# Nanobody variants against a bacterial protein-L-isoaspartate O-methyltransferase

The target was a bacterial protein-L-isoaspartate O-methyltransferase.

Target sequence: MTGEGGRRPDPLERADDVAQAMRDLDRRAFLPPDQRPHAHEDRPLPLGHGLTCSQPSTVATMLRRLHVPVGARVLDVGSGSGWTTALLARLVGPRGEVLGLELDPGLAQWGAGNLAATRQPWARIEPATPGVLGREVPGGWSRVLVSAAAPRLPDALLRQVADGGRVVLPVRTTLWVVERRGETFVHRRLGSYAFVPLR

Starting nanobody, numbered sequentially along the chain: QVQLQESGGGLVQPGGSLRLSCTASESISSFYSIGWYRQISGKERELVARIIIKLGKIDYSDSVKGRFTITRDNTKNTVYLQMNSLKRGDTAVYYCNAIRDDGEIIIYIWGQGTQVTVSS

This is the structural model for those sequences.
């Protein structure tokens, strides 16, 4: 038992599937060789060309707030090195589906290779279409993760979310959770974070 | 929960007029804002006109200013969009939108949309 006026954390809060996925799929495997010695540092790491592999604590927060169900159909916008795509693949499991989209074709190809090494064939990475945010699918995505800051709320992407679905996305410096309930979209602020701009 | 019902769309010739209606299932005086967006084929939804309830302020997009007028009837929980001097470029699906701001939570409510087609 800890402290005056405080309560010790619920033991169940100290273990979660996100933490386990991040232990299983270490960021090191998703970094260029010169950055691998820094994989443990809680900060973004460069991938070249102004792109980064996201800060681990930020990724953990986003994945926890995304509430990824086993078997979910998930979109990962700005898949980068493939790390978040691989983590999402672990969370949904083999009955789920993960599509990562990356605008930089070289990064998409490299990220797809990193992802392939994890042997999670229910996940894939493809180049994004310039000028098109997301990918429309019948029934929509049950979960969407966005790893780059949008300049404004991206209506077109939000409408790609399935009924009852959930999005975690940054808008400028604010991280949001958005839940879709029919034609109603409920937005909750999570805090301030730094992300590269969404193109 | 809150529902928005649009009506009044249709086919009209260039230079013609249409009046759109949006009826809310709850009092519109409690919203932060209510108004109209449109989606022109191949483009994102864009603001057409809205009323910011607390301020009594009306915003119009530049493309419709002087031609479209938004009004409200609080007793009917309804907003209207009078669209005059319609152009082919006004062809779009028009959506009613309401925003409720419950402090930390912002709720965006959309209607199903009504098609407006300006064609000769």
């Amino acid at each position: 038992m800890t402290g005056e006026g405080g309560r010790r954390p619920d033991p169940l809060e100290r273990a979660d599937d996100v933490a386990q996925a991040m232990r299983d799929l270490d960021r090191r495997a998703f970094l260029p060789p010169d950055q691998r010695p820094h994989a443990h540092e809680d900060r973004p790491l460069p991938l070249g060309h102004g792109l980064t592999c996201s800060q681990p604590s930020t990724v953990a927060t986003m994945l926890r707030r995304l509430h990824v169900p086993v078997g979910a159909r998930v979109l990962d916008v700005g898949s980068g090195s493939g790390w978040t795509t691989a983590l999402l693949a672990r969370l949904v499991g083999p009955r789920g589906e993960v599509l990562g989209l990356e605008l930089d074709p070289g990064l998409a190809q490299w990220g797809a290779g990193n992802l392939a090494a994890t042997r999670q064939p229910w996940a894939r990475i493809e180049p994004a279409t310039p000028g098109v945010l997301g990918r429309e699918v019948p029934g929509g995505w049950s979960r969407v993760l966005v790893s780059a800051a949008a300049p404004r709320l991206p209506d077109a992407l939000l409408r790609q979310v399935a009924d009852g679905g959930r999005v975690v996305l940054p808008v400028r410096t604010t991280l949001w959770v958005v839940e879709r309930r029919g034609e109603t979209f409920v937005h909750r602020r999570l805090g301030s974070y730094a992300f590269v701009p969404l193109r | 929960q809150v529902q928005l019902q649009e009506s009044g769309g249709g086919l009209v010739q260039p230079g013609g007029s249409l009046r759109l209606s949006c009826t809310a299932s709850e009092s519109i005086s409690s919203f932060y804002s209510i108004g109209w967006y449109r989606q022109i084929s191949g483009k994102e939804r864009e603001l057409v006109a809205r009323i910011i309830i607390k301020l009594g302020k009306i915003d119009y997009s530049d493309s419709v200013k002087g031609r479209f007028t938004i009004t409200r009837d609080n007793t009917k929980n309804t907003v209207y969009l009078q669209m005059n001097s319609l152009k082919r470029g006004d062809t779009a699906v028009y959506y009613c939108n309401a925003i409720r701001d419950d402090g930390e939570i912002i709720i965006y409510i959309w209607g199903q949309g009504t098609q407006v087609t300006v064609s000769s």

All structures, and all judgments of whether a mutation strengthened, weakened or preserved binding, were computed rather than measured.

## L55S/I109S

The binder's Leu55, in CDR2, had no steady target contact, while Ile109, in CDR3, grazed the target's Glu183 and Thr184. In this binder, L55S/I109S boosted predicted binding, and the variant became the parent, the design on which further mutations were made.

Ser55 made no lasting contact, but Ser109 hydrogen-bonded to Thr184, suggesting that a small hydroxyl suited this polar spot. Elsewhere, the binder's Gln1 gained packing on the target's Arg181, Gly103 gained a backbone hydrogen bond to Arg189, and Trp110 stopped packing on Glu183.

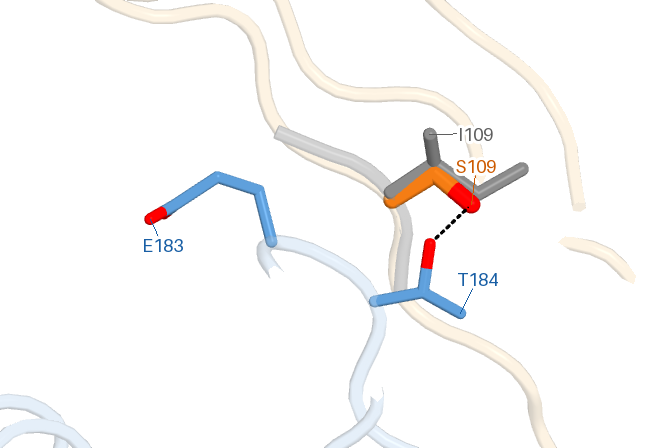
I109S beside Glu183 and Thr184, with the old side chain gray, the new one orange and target residues blue. Only one of the repeated predictions is pictured each time, with dashes for its possible hydrogen bonds; the description keeps to bonds found in a majority of the models.

## G103W/E104D/I106N/Y108F

All four CDR3 residues hydrogen-bonded through their backbones to the target: Gly103 and Glu104 to Arg189, Ile106 to His187, and Tyr108 to Phe185. Ile106 also packed on Trp176, and Tyr108 on Leu153 and His187.

The change seemed to hurt predicted binding badly, and no reliable pose emerged. Polar asparagine may have been a poor partner for Trp176, though any of the four could have contributed.

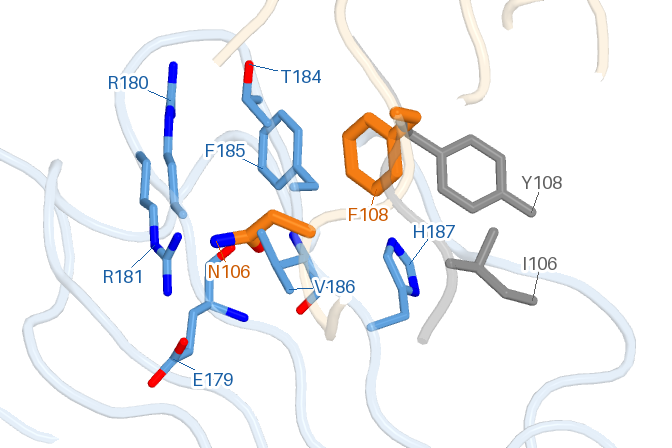
Y108F and I106N overlaid on the parent's pose, near the target's Phe185, Val186 and His187.

## G103K/I106D

The parent's Gly103 bonded to the target's Arg189, and Ile106 lay against Trp176. The computed call for G103K/I106D was that binding fell steeply.

The binder could not be placed confidently. Aspartate put a charge where a hydrophobic group had met an aromatic ring, and lysine risked repulsion from Arg189; either could have been responsible.

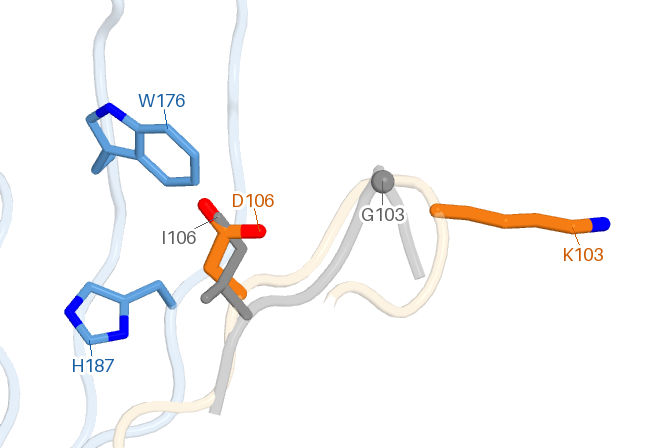
I106D and G103K, with the target's Trp176 and His187.

## K54A/E104D/Y108D/S109I

Lys54 in CDR2 had no steady contact. Glu104 and Tyr108 paired with the target's backbone, Tyr108 also packed on Leu153 and His187, and Ser109 bonded to Thr184. With these mutations, recognition of the target was expected to deteriorate sharply.

Ala54 remained out of contact, and both aspartates kept the backbone bonds. Asp108 packed on Phe185 instead, plausibly an unfavorable setting for a charge, while Ile109 could not keep the Thr184 bond. The binder's Gln1 and Ile107 also lost their packing.

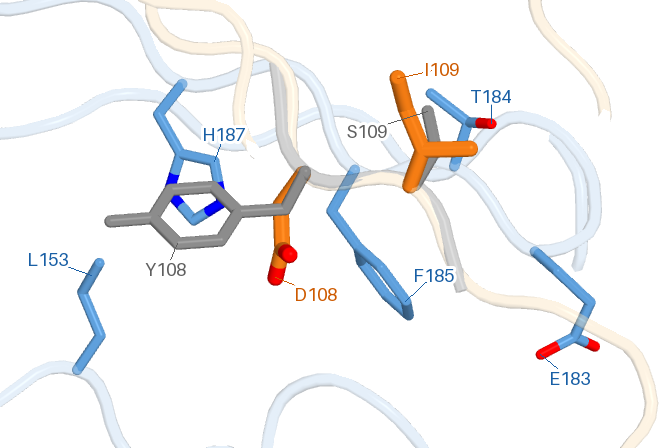
Y108D and S109I among the target's Leu153, Thr184, Phe185 and His187.

## I107E/S109R

Ile107 rested on the target's Val186, and Ser109 bonded to Thr184. What followed from I107E/S109R was a severe predicted impairment, with no dependable pose.

Glutamate was probably a poor match for the nonpolar valine, and arginine may have been too long to replace serine's short hydrogen bond.

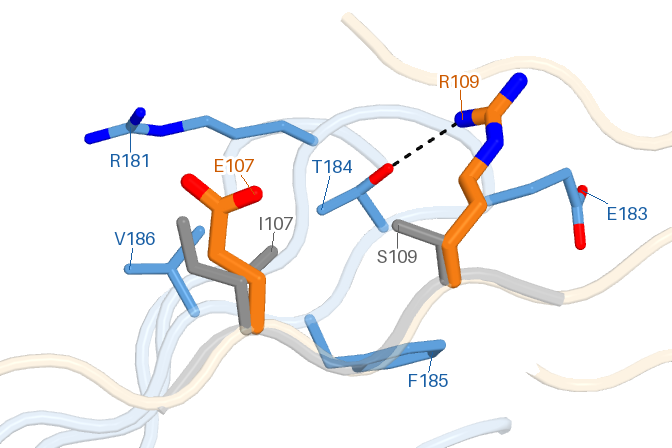
I107E and S109R near the target's Arg181, Thr184 and Val186.

## G103E/E104D/I106W/S109Q

Gly103 and Glu104 held the target's Arg189 through their backbones, Ile106 packed on Trp176, and Ser109 bonded to Thr184. In this binder, the four mutations greatly reduced predicted binding.

The model found no convincing pose. Tryptophan kept position 106 hydrophobic but may have crowded Trp176, although its effect could not be separated from the others.

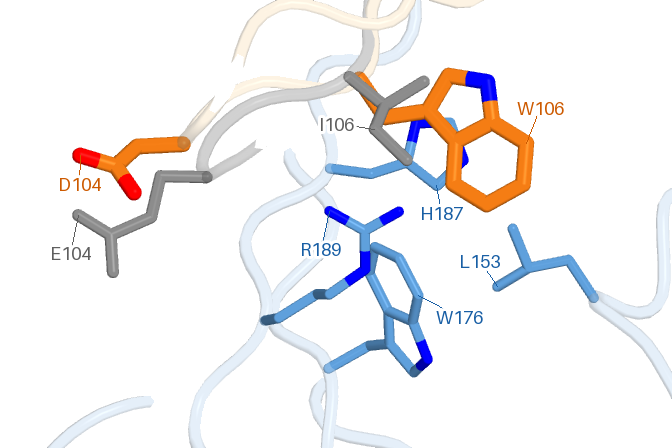
I106W and E104D, with the target's Trp176, His187 and Arg189.

## I106V/Y108D

Ile106 packed on the target's Trp176, and Tyr108 on Leu153 and His187. The I106V/Y108D change seemed to hurt considerably in the prediction.

Val106 kept Trp176 and added packing on His187, Asp108 again lay against Phe185, and both retained their backbone bonds. The binder's Gln1 lost the target's Arg181, and Gly103 lost Arg189. Since valine preserved its contacts, the charge at 108 was the likelier culprit.

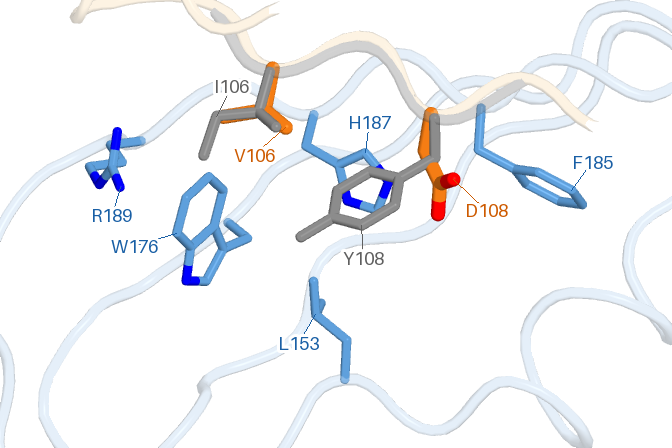
Y108D and I106V beside the target's Leu153, Trp176, Phe185 and His187.

## I106Y/Y108F

Ile106 and Tyr108 paired with the backbone of the target's His187 and Phe185, their side chains reaching Trp176 and Leu153 respectively. The computed call for I106Y/Y108F was that binding was far down.

No trustworthy pose was obtained. Phenylalanine removed only a hydroxyl, so the larger shape change at 106 seemed the more probable cause.

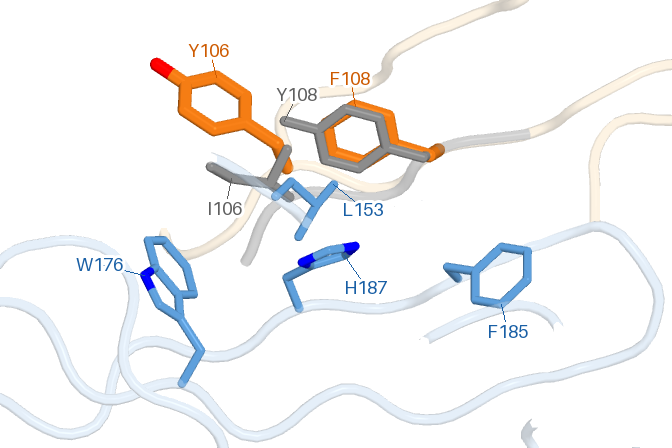
Y108F and I106Y overlaid on the parent's pose, with the target's Leu153, Trp176 and His187.

## I34V/I52E/I105S/Y108S

Ile34 in CDR1 and Ile52 in CDR2 had no steady target contacts. Ile105 packed on the target's Arg188, and Tyr108 on Leu153 and His187. With these mutations, recognition was predicted to improve, and this variant became the parent.

Val34 and Glu52 stayed out of contact, Ser105 only brushed Val186, His187 and Arg188, and Ser108 kept just its backbone bond to Phe185. The binder's Ile106 gained another hydrogen bond to His187, while Gly103 lost its bond to Arg189 and Arg45 lost a salt bridge to Asp155.

The contacts did not readily explain the gain. They did show that the ring at 108 was dispensable here, suggesting that aspartate's earlier problem had been its charge.

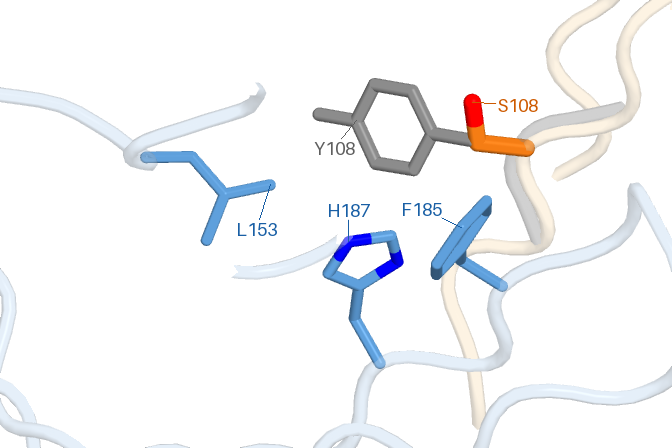
Y108S near the target's Leu153, Phe185 and His187.

## E104I/S105G

In the new parent, Glu104 and Ser105 only lightly touched the target around His187 and Arg188. E104I/S105G brought a large predicted impairment, and the pose became uncertain.

Such faint contacts offered little explanation. Glycine may have loosened the loop, or removing the acid may have weakened attraction to nearby target arginines.

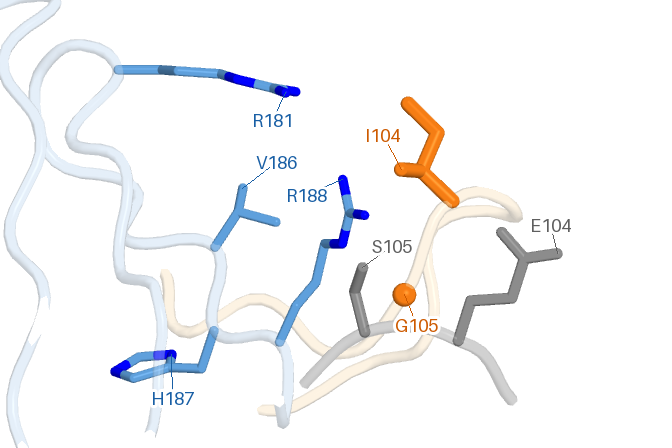
S105G and E104I overlaid on the parent's pose, near the target's Val186, His187 and Arg188.

## S105A/I107R

Ser105 skimmed the target strand from Val186 to Arg188, and Ile107 packed on Val186. In this binder, S105A/I107R reduced predicted binding.

Ala105 packed on Arg188. Arg107 still reached Val186 but brought its positive charge close to the target's Arg181 and Arg188, so repulsion was the likely cost.

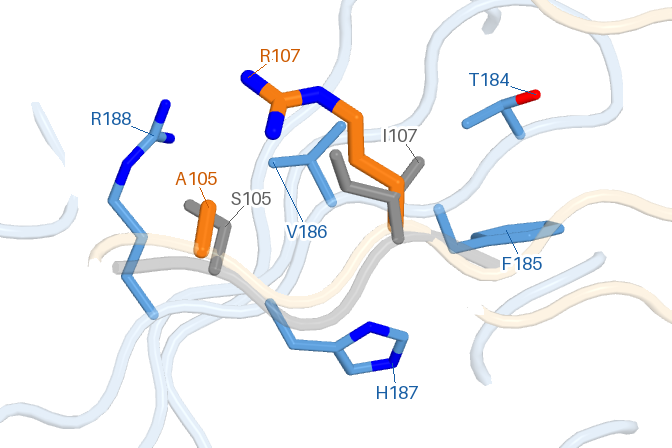
I107R and S105A beside the target's Val186, His187 and Arg188.

## I107Y/S108Y

Ile107 lay on the target's Val186, and Ser108 paired with the Phe185 backbone. The I107Y/S108Y change seemed to do essentially nothing to predicted binding, so the parent was kept.

Tyr107 packed on Thr184 and Val186, and Tyr108 added packing on His187 while keeping the backbone bond. However, the binder's Ile106 lost its extra bond to His187, and Glu44 came near the target's like-charged Asp155. Both positions apparently had room for rings, with gains and losses perhaps cancelling.

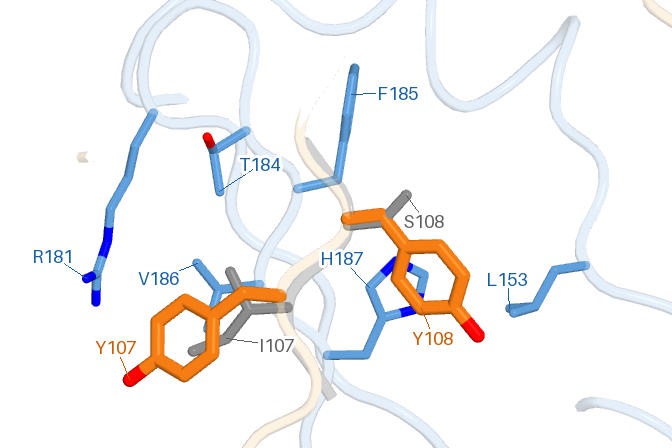
S108Y and I107Y along the target's Thr184, Phe185, Val186 and His187.

## I106A/S109G

Ile106 packed on the target's Trp176 and hydrogen-bonded to His187, while Ser109 bonded to Thr184. The computed call for I106A/S109G was a steep drop in binding, without a credible pose.

Trimming both side chains presumably removed a hydrophobic anchor and a polar one together.

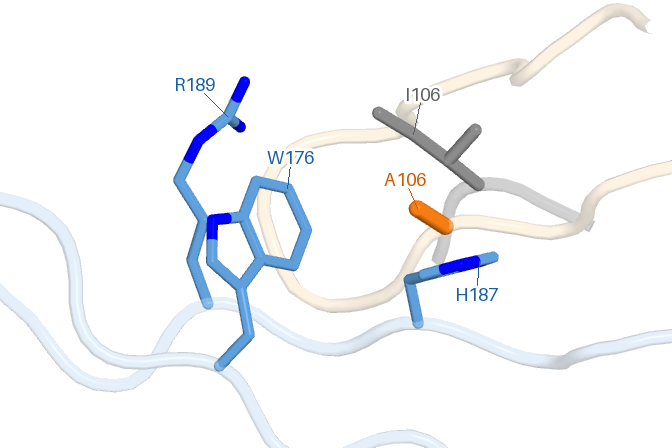
I106A, with the target's Trp176, His187 and Arg189.

## Y32N/S105A

Tyr32 in CDR1 had no steady contact, and Ser105 sat at the fringe of the target's Val186, His187 and Arg188. With Y32N/S105A, recognition was expected to improve, and the variant was carried forward as the parent.

Asn32 made no lasting contact, while Ala105 again packed on Arg188, its methyl plausibly suiting the arginine's aliphatic stem. An indirect contribution from Asn32 could not be excluded. The result also pointed to Arg107 as the liability in S105A/I107R.

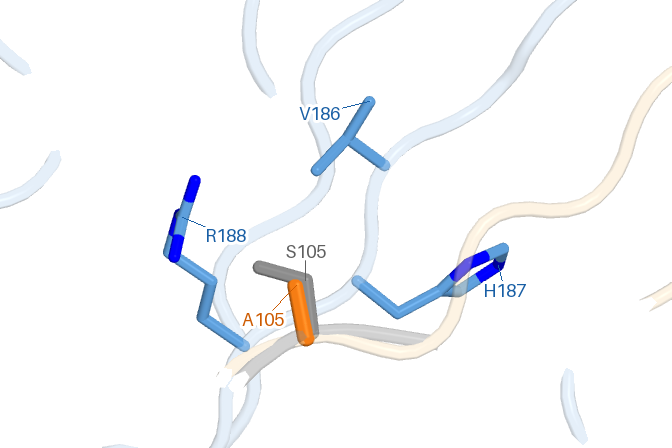
S105A beside the target's Val186, His187 and Arg188.

## E104L/A105L/I107P/S108N

Glu104 grazed the target's Arg188, Ala105 packed on it, Ile107 covered Val186, and Ser108 paired with Phe185. What followed from these mutations was a major predicted impairment, with no reliable placement of the binder.

Proline lacks an amide hydrogen and constrains the backbone, so it may have disrupted strand pairing, though three other changes accompanied it.

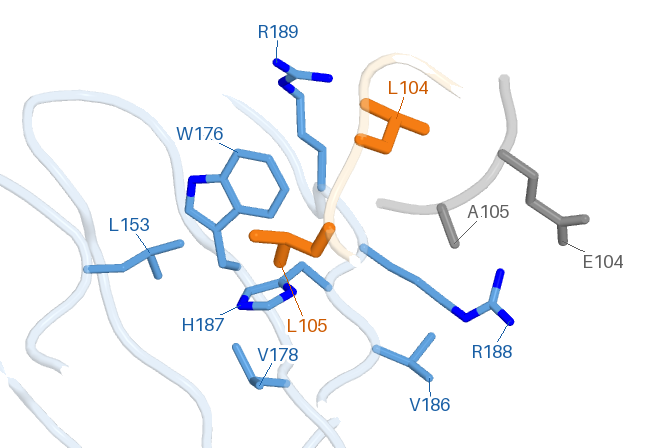
A105L and E104L overlaid on the parent's pose, near the target's Trp176, His187, Arg188 and Arg189.

## I106Y/I107L/S108R/S109G

These consecutive binder residues contacted the target's Trp176 and His187, Val186, Phe185, and Thr184, in that order. In this binder, replacing all four sharply reduced predicted binding and left the pose unresolved.

Bulk at 106 and loss of the hydroxyl at 109 were both plausible causes, as was another arginine on an already basic surface.

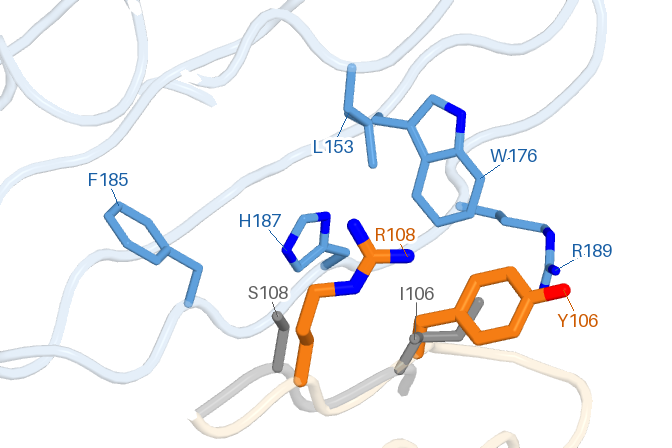
I106Y and S108R, with the target's Leu153, Trp176, Phe185 and His187.

## I106L/I107E/S108T/S109A

Ile106 and Ile107 packed on the target's Trp176 and Val186, while Ser108 and Ser109 bonded to Phe185 and Thr184. The change seemed to hurt predicted binding greatly.

Leu106 and Thr108 kept their backbone pairing and packed on His187, but Leu106 no longer engaged Trp176. Glu107 traded Val186 for Thr184, and Ala109 lost the hydrogen bond. Backbone pairing alone was apparently insufficient.

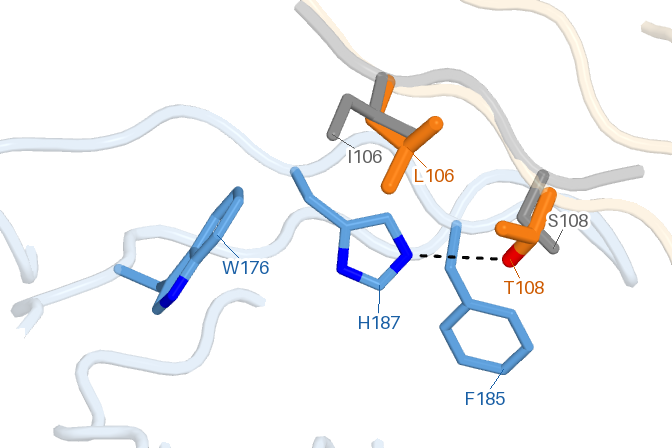
I106L and S108T beside the target's Trp176, Phe185 and His187.

## The final design

The best design came from the Y32N/S105A variant and carried Y32N/I34V/I52E/L55S/I105A/Y108S/I109S relative to the start. Its predicted binding was far better, and its modelled interface was confident.

Final sequence: QVQLQESGGGLVQPGGSLRLSCTASESISSFNSVGWYRQISGKERELVARIEIKSGKIDYSDSVKGRFTITRDNTKNTVYLQMNSLKRGDTAVYYCNAIRDDGEAIISSWGQGTQVTVSS

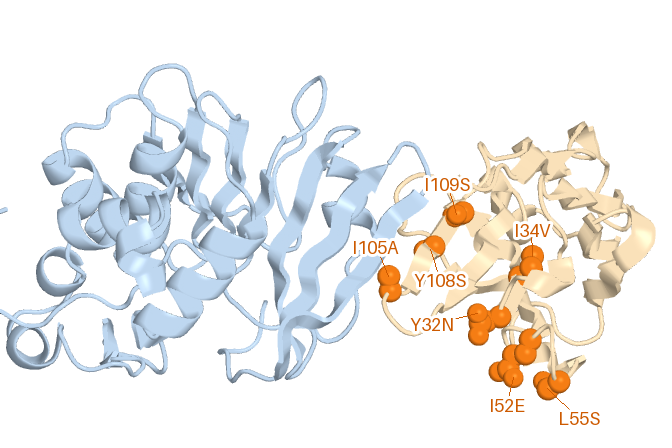
The final complex, with the target pale blue, the binder pale orange and side chains that differ from the start as orange spheres.

## What the target wants

The predictions favored a CDR3 running alongside the target's Glu183–Arg188 segment, with binder Ile106, Ser108 and Trp110 pairing with the backbone of His187, Phe185 and Glu183. The binder's framework added packing from Trp110 on Glu183 and Phe185, Gln1 on Arg181 and Thr184, and Arg45 on Arg159, despite their like charges.

Among binder side chains, the predictions favored isoleucine at 106 against Trp176, an uncharged packing residue at 107 over Val186, and serine at 109 for Thr184. Alanine suited 105 beside Arg188, and 108 accepted serine or tyrosine.

They disfavored charge or proline at 107, aspartate at 108, and replacing Gly103, Glu104, Ile106 or Ser109. Every variant that replaced Ile106 fared far worse. Because no mutation was tested alone, these preferences remained inferences from combinations.